The binder, a nanobody of 122 residues, covered a largely helical surface of cytochrome b pre-mRNA-processing protein 3 from Limimonas halophila, where aromatic and aliphatic side chains lay among polar and charged ones. All structures and outcomes described here were computed from models of the interface, and none was measured.

Target sequence: MLGRMFRRKQPEADMARALYDRVVEQARAPVFYRDLGVPDTLDGRFDAIVLHATLVIRRLQRAANPLAERGQALFDTLVDDMDRSLREMGAGDLGVAPRVKRMAQGFYGRFDAYGRALDGEGDLCDALARNLYGTVATPDPRALELMAAYVRREAERLDSMPDDAFQGTAQVFGDPPAVGAEVGGAVD

Starting binder sequence: QVQLVETGGGLVQAGGSLRLSCAASGNILLIYSAGWYRQAPGKQRELVAAIGIFGATKYADSVQGRFTISRDNAKNAVYLQMNSLTPEDTAVYFCNARDRVTSSGRGGYDYWGQGTQVTVSS

Here is the predicted structure of the unmutated complex.
């Protein structure tokens, strides 16, 4: 009893939850759905979260511990959130566990595909078409290019940030894409 | 079914190096973390090193700076590079893989290898 009265360190789970909340906040920006063609469905909303979580986890993996371990905690928070959402939609226990495992496998595949593309070992537009727009029969090539530019911008932004930027509650992403703004304007 | 097979153990002189390998049958992408444990005679099994699905690592204080855990997802393998070995590192080394996804505790299993002997002579 007495030991519980002493202040203990804030759990790593609280820091991972705060960072996850920033990921979800960014992924919910209306521009992705209204203007960039991400399906406004459970799958599309999840895929946008996975994209943004990938960018953060990729950055965290390159940091010194304990920050590098936070990438795993962020992933675990994402999976817990999905498990809760499936249960709230009435999925039974038998239906939730297999779906969570498939989601975790799908997450790692997306993480690898986006990471390889950002490292120059793949085409980022192809990775986005398959993994963000997977339920869209013919993704708009202009939306793919705008999304790829946004993803590269945010990957570079995250890489430039000091480690301590990831320990608070502040947003780590820049502004969502600005539709109608043509980067490089004079060239189509 | 996941099956873990360790290789790379043996006898080595103090100051030497060994590289342990653990090959997992099946898709290692289902395994959220992997690690190496060791058990010396008369002691409890202790964590040596762990690696997460995204490559974050953890080390026991006694091996920090001398041992390096890594994974190769293309080969479904986990490695432990052991440098600057001392007789205190003598133990049976076990590969472990965990399929737990979350702290919720749902449906997770630990898989263990048979163990490989590492003996460091003075």
């Amino acid at each position: 009893m007495l030991g519980r009265m002493f202040r203990r360190k804030q759990p790593e789970a609280d820091m991972a939850r705060a960072l996850y909340d920033r990921v979800v906040e960014q992924a919910r920006a209306p521009v992705f759905y209204r203007d960039l063609g991400v399906p406004d469905t459970l799958d599309g909303r999840f895929d946008a979260i996975v994209l943004h979580a990938t960018l953060v986890i990729r950055r965290l993996q390159r940091a010194a511990n304990p920050l590098a371990e936070r990438g795993q905690a962020l992933f675990d928070t994402l999976v817990d959130d999905m498990d809760r959402s499936l249960r709230e939609m009435g999925a039974g226990d038998l239906g939730v566990a297999p779906r969570v495992k498939r989601m975790a496998q799908g997450f790692y595949g997306r993480f690898d595909a986006y990471g390889r593309a950002l490292d120059g070992e793949g085409d980022l537009c192809d990775a986005l078409a398959r993994n963000l727009y997977g339920t869209v029969a013919t993704p708009d090539p202009r939306a793919l290019e705008l999304m790829a530019a946004y993803v590269r911008r945010e990957a570079e932004r995250l890489d430039s940030m000091p480690d301590d930027a990831f320990q608070g509650t502040a947003q780590v992403f820049g502004d969502p894409p600005a539709v109608g703004a043509e980067v490089g304007g004079a060239v189509d | 079914q996941v099956q873990l097979v360790e290789t790379g153990g043996g006898l080595v002189q103090a100051g030497g190096s060994l590289r342990l390998s653990c090959a997992a049958s099946g898709n290692i992408l289902l395994i959220y973390s992997a690690g190496w444990y060791r058990q010396a005679p008369g002691k409890q099994r202790e964590l040596v090193a762990a690696i997460g699905i995204f490559g974050a690592t953890k080390y026991a204080d006694s091996v920090q700076g001398r041992f390096t855990i890594s994974r190769d997802n293309a080969k479904n393998a986990v490695y432990l590079q052991m440098n600057s070995l001392t007789p205190e590192d003598t133990a049976v080394y076990f590969c472990n893989a965990r399929d737990r996804v979350t702290s919720s505790g749902r449906g997770g299993y630990d898989y263990w290898g048979q163990g490989t002997q590492v003996t460091v002579s003075s």

Residues are numbered sequentially along each chain, not by an antibody scheme. Each variant was made from, and compared with, the best design so far, called the reference.

## Variant 1: L29Y/D99E

Binder Leu29, in CDR1, had no steady target contact, while Asp99, in CDR3, formed a salt bridge with target Lys101. With L29Y/D99E, the binder was predicted to grip the target less well, and the starting design remained the reference. The variant could not be placed reliably, so no contacts were available to explain the loss.

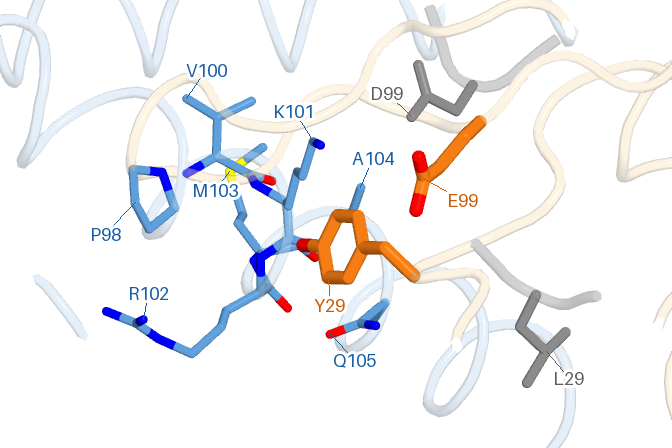
L29Y/D99E laid onto the reference pose near target Lys101 and Gln105, with old side chains gray, new ones orange and target residues blue. Throughout, dashed lines are the polar contacts of just the one model drawn; only those that persist from model to model count as bonds in the text.

## Variant 2: Y32L/V101I

Binder Tyr32, in CDR1, rested against target Phe75, and Val101, in CDR3, touched target Phe75 and Val79. Once the binder acquired Y32L/V101I, the modelled complex was less stable, and the pair was dropped. The binder's position was uncertain, leaving the cause unresolved.

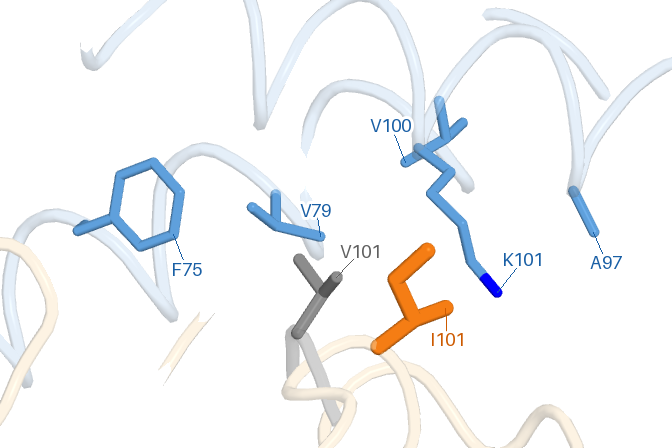
V101I beside target Phe75, Val79 and Val100.

## Variant 3: L30Y/F54W

Binder Leu30, in CDR1, touched target Gln105. Phe54, in CDR2, sat in a pocket formed by target Ile57, Gln61, Phe75, Phe107, Tyr108 and Phe111. L30Y/F54W was expected to weaken the complex and was not kept. No dependable pose emerged. Tryptophan may have been too bulky for the pocket, but its effect was not isolated.

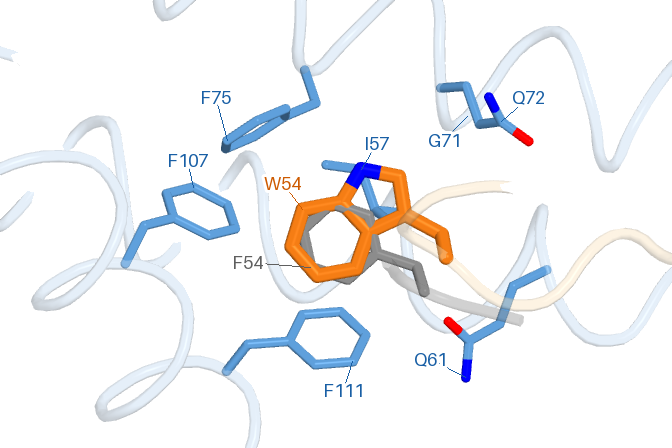
F54W among target Ile57, Phe75, Phe107 and Phe111.

## Variant 4: G52K/G107D

Binder Gly52, in CDR2, only grazed target Gln72, and Gly107, in CDR3, had no regular partner. With G52K/G107D, the predicted grip improved, and this variant became the reference.

Lys52 lay against target Gln72 and formed a salt bridge with target Asp76, while Asp107 made no steady contact. The binder shifted, bringing its Phe54 and Ala56 against Gln72 and losing a hydrogen bond to target Asn65. The new charge pair was a plausible source of the gain, although either mutation could have contributed.

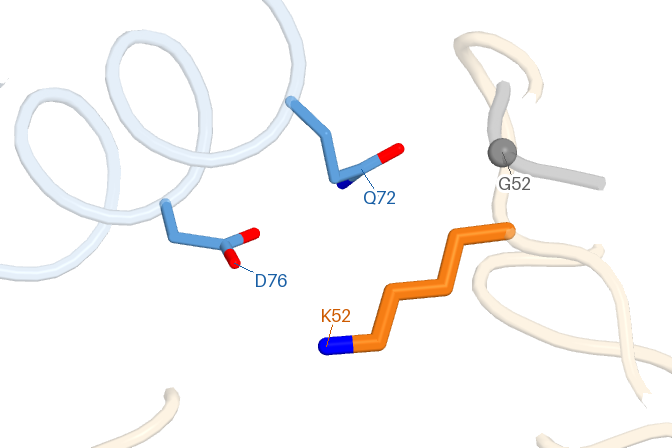
G52K beside target Gln72 and Asp76.

## Variant 5: S103R

Binder Ser103, in CDR3, hydrogen-bonded to target Asp80 through both backbone and side chain. With arginine in its place, the complex was computed to be more stable, and S103R was carried forward.

Arg103 formed a salt bridge with Asp80, suggesting that this acidic site suited a positive charge better than a hydroxyl. Binder Asp107 also gained contact with target Lys101, while binder Asp99 lost its packing there.

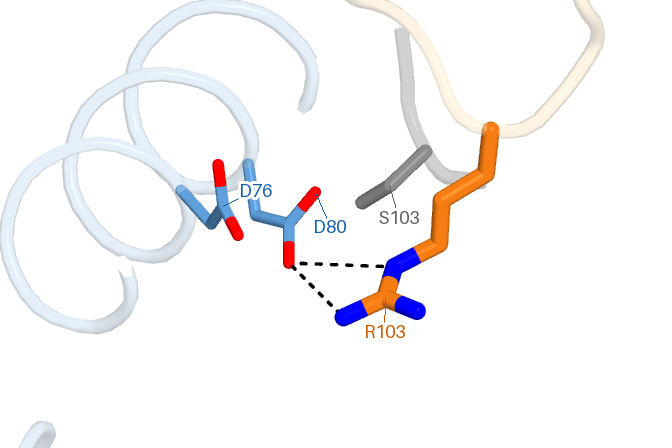
S103R near target Asp76 and Asp80.

## Variant 6: I28V/R98N

Neither Ile28 in CDR1 nor Arg98 in CDR3 touched the target consistently. I28V/R98N was expected to strengthen the complex, and both mutations entered the reference. The new residues also lacked steady contacts, although binder Asp99 regained its packing against target Lys101. The benefit may have come indirectly, through loop shape.

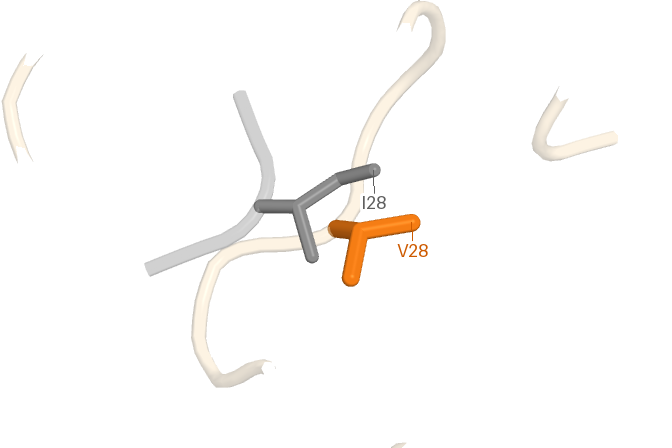
I28V, with no target residue close enough to be drawn.

## Variant 7: F54I/D107N

Binder Phe54 filled its pocket and made backbone hydrogen bonds to target Gln61 and Gln72. Binder Asp107 touched target Ala97 and Lys101. With F54I/D107N, the predicted grip was far weaker, and the reference stood.

Ile54 kept the backbone bonds but lost target Ile57, Phe107, Tyr108 and Phe111, and Asn107 lost target Lys101. Poorer packing at both sites probably contributed.

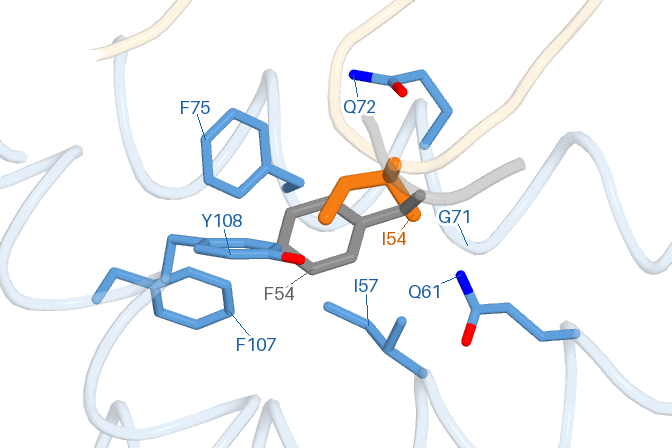
F54I among target Ile57, Gln61, Gln72 and Phe75.

## Variant 8: L30F/R106S

Binder Leu30 lay against target Ala104, Gln105 and Tyr108, while Arg106, in CDR3, brushed target Asp93. After L30F/R106S, the modelled complex was about as stable as before, and the reference was retained. Phe30 touched the same three residues, and Ser106 only grazed target Ala97. The ring apparently added little to what leucine supplied.

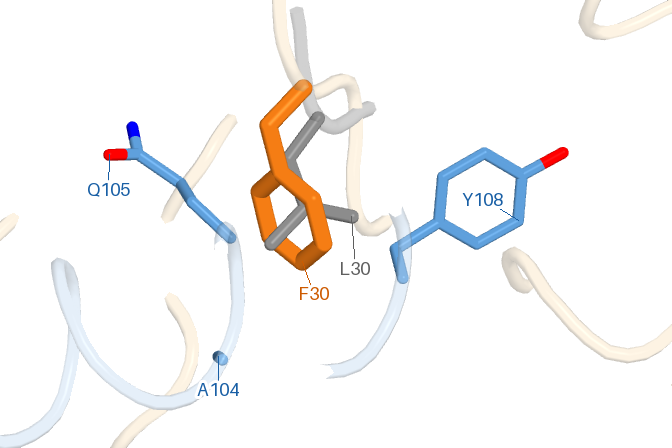
L30F beside target Ala104, Gln105 and Tyr108.

## Variant 9: F54P/V101I

Binder Phe54 occupied the aromatic pocket, and binder Val101 touched target Phe75, Val79 and Ala104. F54P/V101I was expected to weaken the complex greatly and was discarded.

Pro54 lost target Phe107 and Tyr108 and the backbone bond to Gln72, whereas Ile101 kept valine's contacts and added target Lys101. Proline, which is small and lacks a backbone amide hydrogen, was the likelier cause.

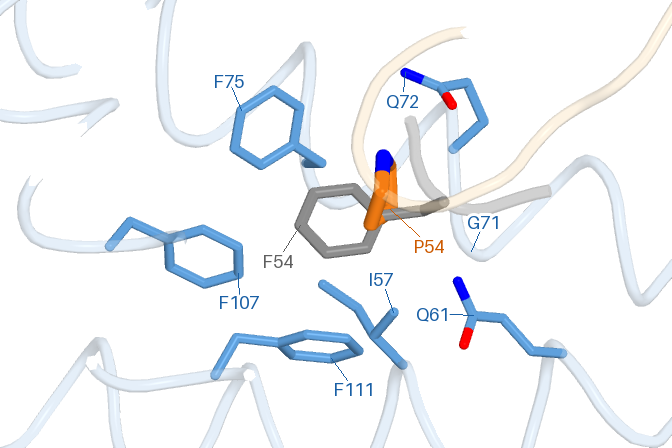
F54P among target Gln72, Phe75, Phe107 and Phe111.

## Variant 10: F54I/R106E

Binder Phe54 contacted four aromatic rings of the target, while binder Arg106 scarcely reached target Asp93. With F54I/R106E, the binder was predicted to hold less tightly, and neither mutation was kept.

Ile54 lost target Ile57 and Phe107, and Glu106 found no steady partner. The pose shifted, and the salt bridge from binder Lys52 to target Asp76 disappeared. Either poorer pocket filling or the charge reversal could have been responsible.

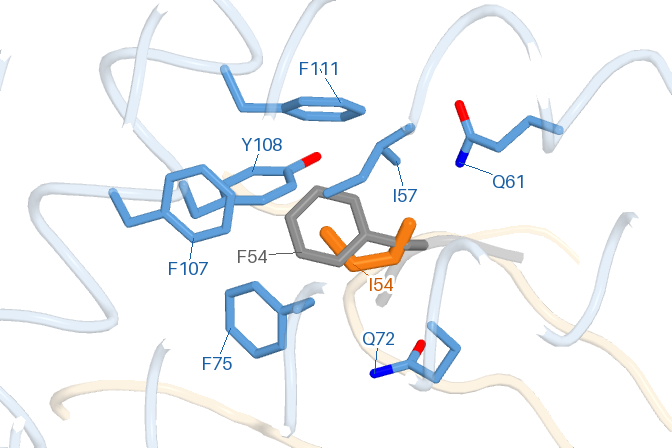
F54I near target Ile57, Phe107, Tyr108 and Phe111.

## Variant 11: F54I

Here the binder's pocket residue, Phe54, was replaced alone. With F54I, the computed complex was less stable, and phenylalanine stayed.

Ile54 kept both backbone bonds but lost target Ile57, Phe107 and Tyr108, and binder Tyr32 came away from target Phe75. Hydrophobicity alone seemed insufficient, probably because a short, branched side chain could not match the reach of a flat ring. The larger loss in variant 7 suggested that D107N had carried its own cost.

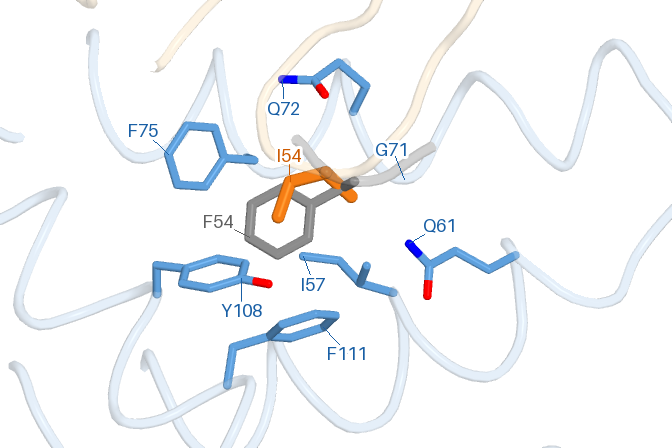
F54I beside target Gln72, Phe75 and Phe111.

## Variant 12: L29P/Y109E

Binder Leu29 in CDR1 and Tyr109 in CDR3 both lacked steady target contacts. L29P/Y109E was expected to strengthen the complex, and the variant became the reference. Neither new residue engaged the target, so the contacts did not explain the gain.

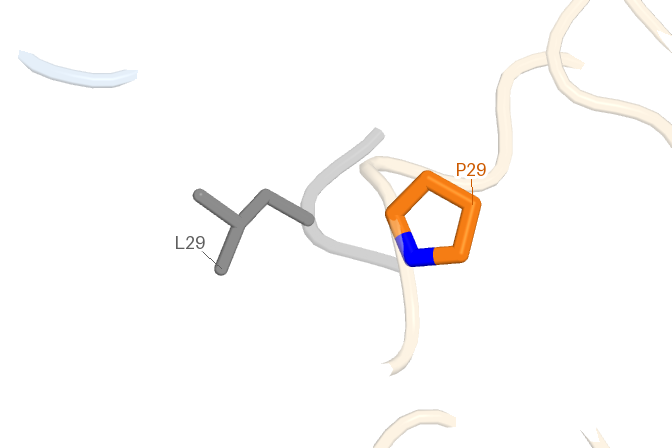
L29P, with no target residue near enough to be shown.

## Variant 13: D99L/G108Y

Binder Asp99 lay against target Lys101 and paired with its charge, while Gly108, in CDR3, grazed the same lysine. With D99L/G108Y, the predicted grip was much poorer, and the pair was rejected. No reliable pose was found. Leucine could not form the salt bridge, and tyrosine may have crowded the loop.

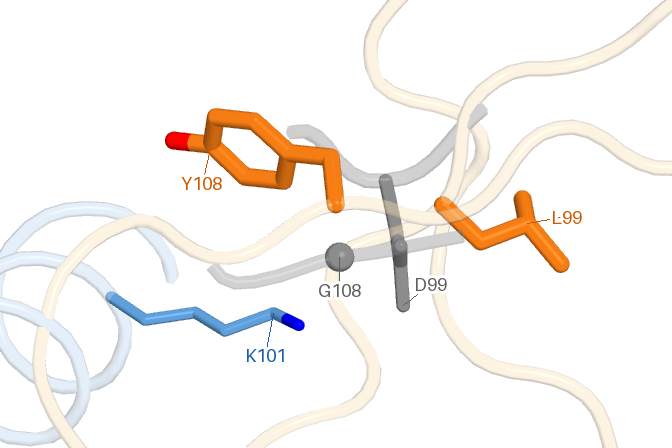
D99L/G108Y laid onto the reference pose beside target Lys101.

## Variant 14: K52Y/R106K

Binder Lys52 touched target Gln72 and paired with Asp76, and binder Arg106 by now formed a salt bridge with target Asp93. After K52Y/R106K, the modelled complex was more stable, and both mutations were adopted.

Both salt bridges vanished, and Lys106 had no steady partner. Tyr52, however, kept the Gln72 contact and reached the target's N-terminal segment, lying against Leu2 and Met5 and hydrogen-bonding to the Gly3 backbone. Binder Ala56 and Lys58 also met Met5, and binder Val101 made a backbone bond to target Arg4. This added surface probably outweighed the lost charge pairs.

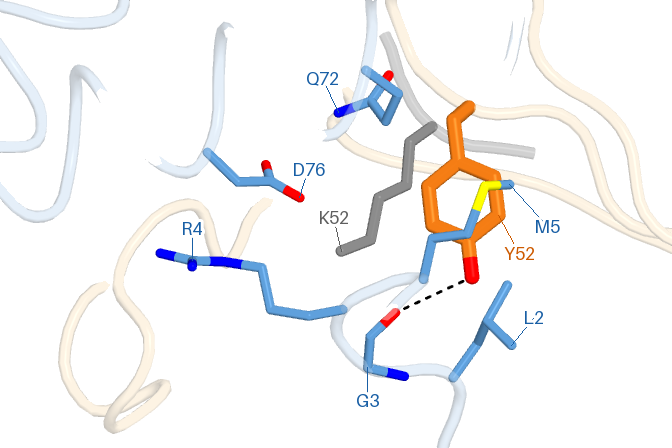
K52Y among target Leu2, Gly3, Met5, Gln72 and Asp76.

## Variant 15: A56V/D99I

Binder Ala56, in CDR2, touched target Met5 and Glu69. Binder Asp99 held target Lys101 through packing, a salt bridge and a backbone hydrogen bond. A56V/D99I was expected to weaken the complex severely and was set aside.

Ile99 had no steady contact, Val56 lay against target Gln61, Pro66 and Ala68 in a shifted pose, and binder Tyr52 lost target Leu2. Losing the lysine anchor, adding bulk at position 56, or both may have displaced the binder.

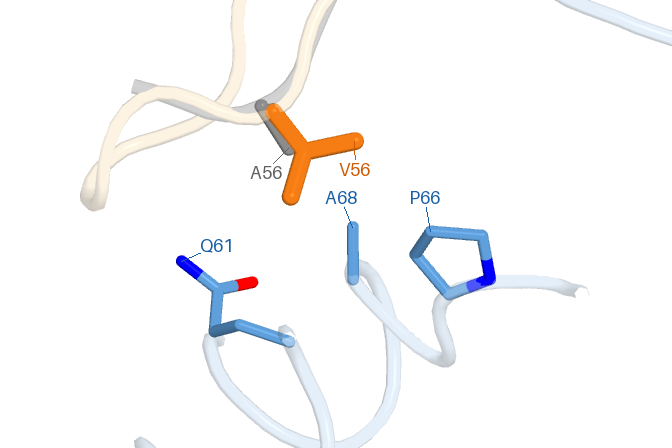
A56V near target Gln61, Pro66 and Ala68, with the old binder laid onto the new pose.

## Variant 16: Y52K/G108L

Binder Tyr52 engaged the target's N-terminal segment and Gln72, while binder Gly108 lightly touched target Lys101. With Y52K/G108L, the binder was predicted to grip far less well, and the reference was unchanged.

Lys52 regained target Asp76 but gave up the N-terminal contacts, Leu108 found no partner, and the pose moved. This was consistent with a preference for tyrosine at 52, although replacing the flexible glycine may also have hurt.

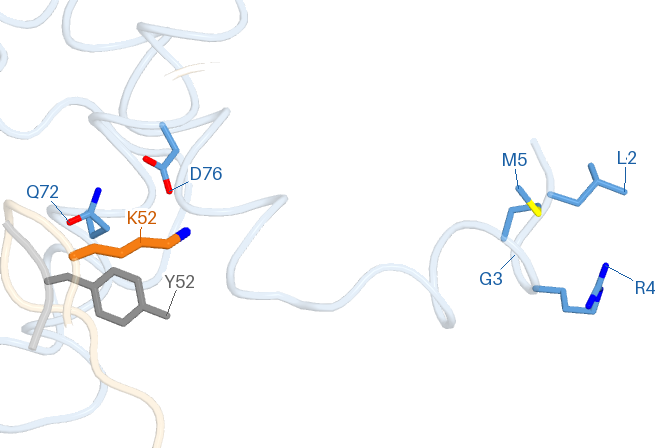
Y52K among target Leu2, Met5, Gln72 and Asp76.

## Variant 17: Y32L/R100N

Binder Tyr32 hydrogen-bonded to target Gln72 and Asp76 and rested on Phe75 and Asp76. Arg100, in CDR3, brushed target Met1 and Leu2. Once the binder acquired Y32L/R100N, the computed complex was far less stable, and the pair was dropped.

Leu32 kept only Phe75, Asn100 grazed target Leu2 and Arg4, and binder Tyr52 lost target Leu2 and Gly3. The missing hydrogen bonds at position 32, which leucine's side chain cannot make, probably explained part of the loss.

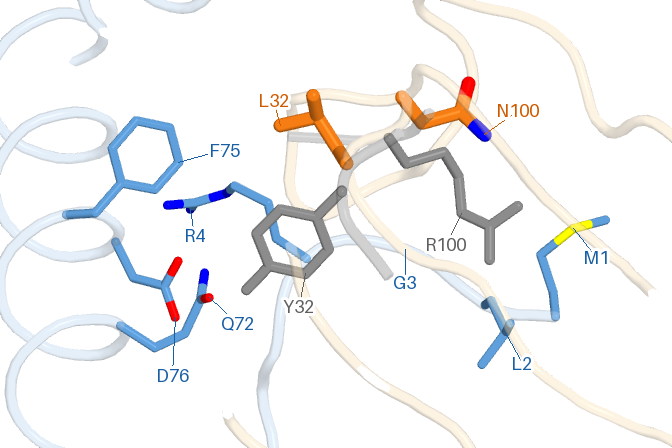
Y32L/R100N near target Met1, Leu2, Gln72, Phe75 and Asp76.

## Variant 18: Y32A/F54Y

Binder Tyr32 linked target Gln72, Phe75 and Asp76, and binder Phe54 filled the adjoining pocket. Y32A/F54Y was expected to weaken the complex greatly and was not kept. The variant could not be positioned with confidence. Alanine presumably forfeited tyrosine's contacts, and a hydroxyl at 54 may have suited the nonpolar pocket poorly.

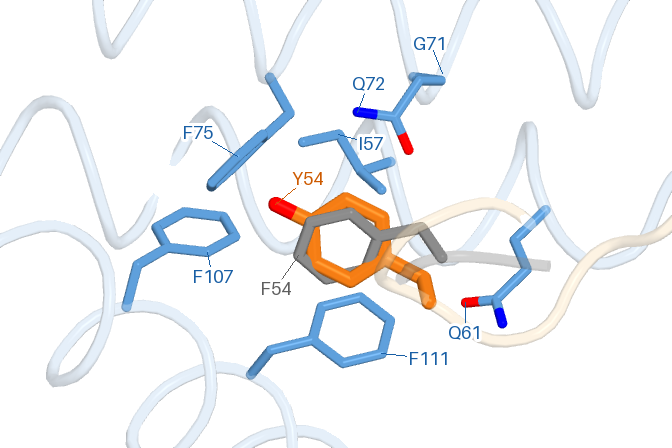
F54Y among target Ile57, Phe75, Phe107 and Phe111.

## The resulting design

The best design was variant 14, which differed from the start by I28V/L29P/G52Y/R98N/S103R/R106K/G107D/Y109E. It was predicted to bind far better than the starting design, and its interface was modelled with confidence.

Final binder sequence: QVQLVETGGGLVQAGGSLRLSCAASGNVPLIYSAGWYRQAPGKQRELVAAIYIFGATKYADSVQGRFTISRDNAKNAVYLQMNSLTPEDTAVYFCNANDRVTRSGKDGEDYWGQGTQVTVSS

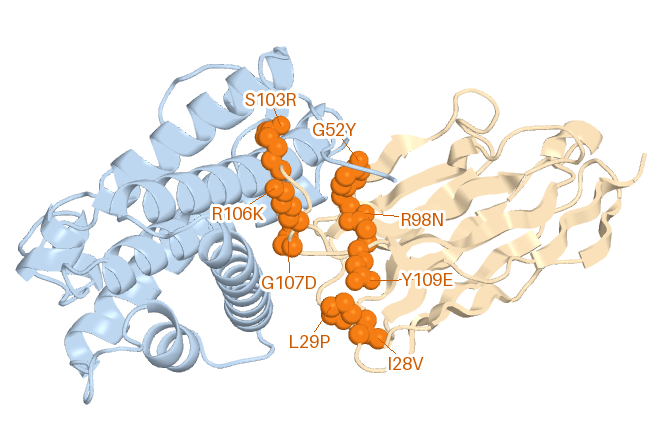
The final complex, with the target pale blue, the binder pale orange and side chains that differ from the start as orange spheres.

The predictions favored a binder with three aromatic residues at its center. Phe54 filled the pocket lined by target Ile57, Phe75, Phe107, Tyr108 and Phe111. Tyr32 supplied a ring for target Phe75 and hydrogen bonds for Gln72 and Asp76, and Tyr52 held the target's N-terminal segment. Around these, the models favored complementary charges, with binder Arg103 facing target Asp80, and binder Asp99 and Asp107 beside target Lys101. Binder position 30 appeared to accept leucine or phenylalanine, and position 106 did not need a salt bridge.

The clearest change to avoid was replacing binder Phe54 with a smaller aliphatic residue. The predictions also disfavored every variant that put another ring at binder position 54, replaced Tyr32 or Asp99, or enlarged Ala56 or Gly108, although those mutations were tested only in pairs.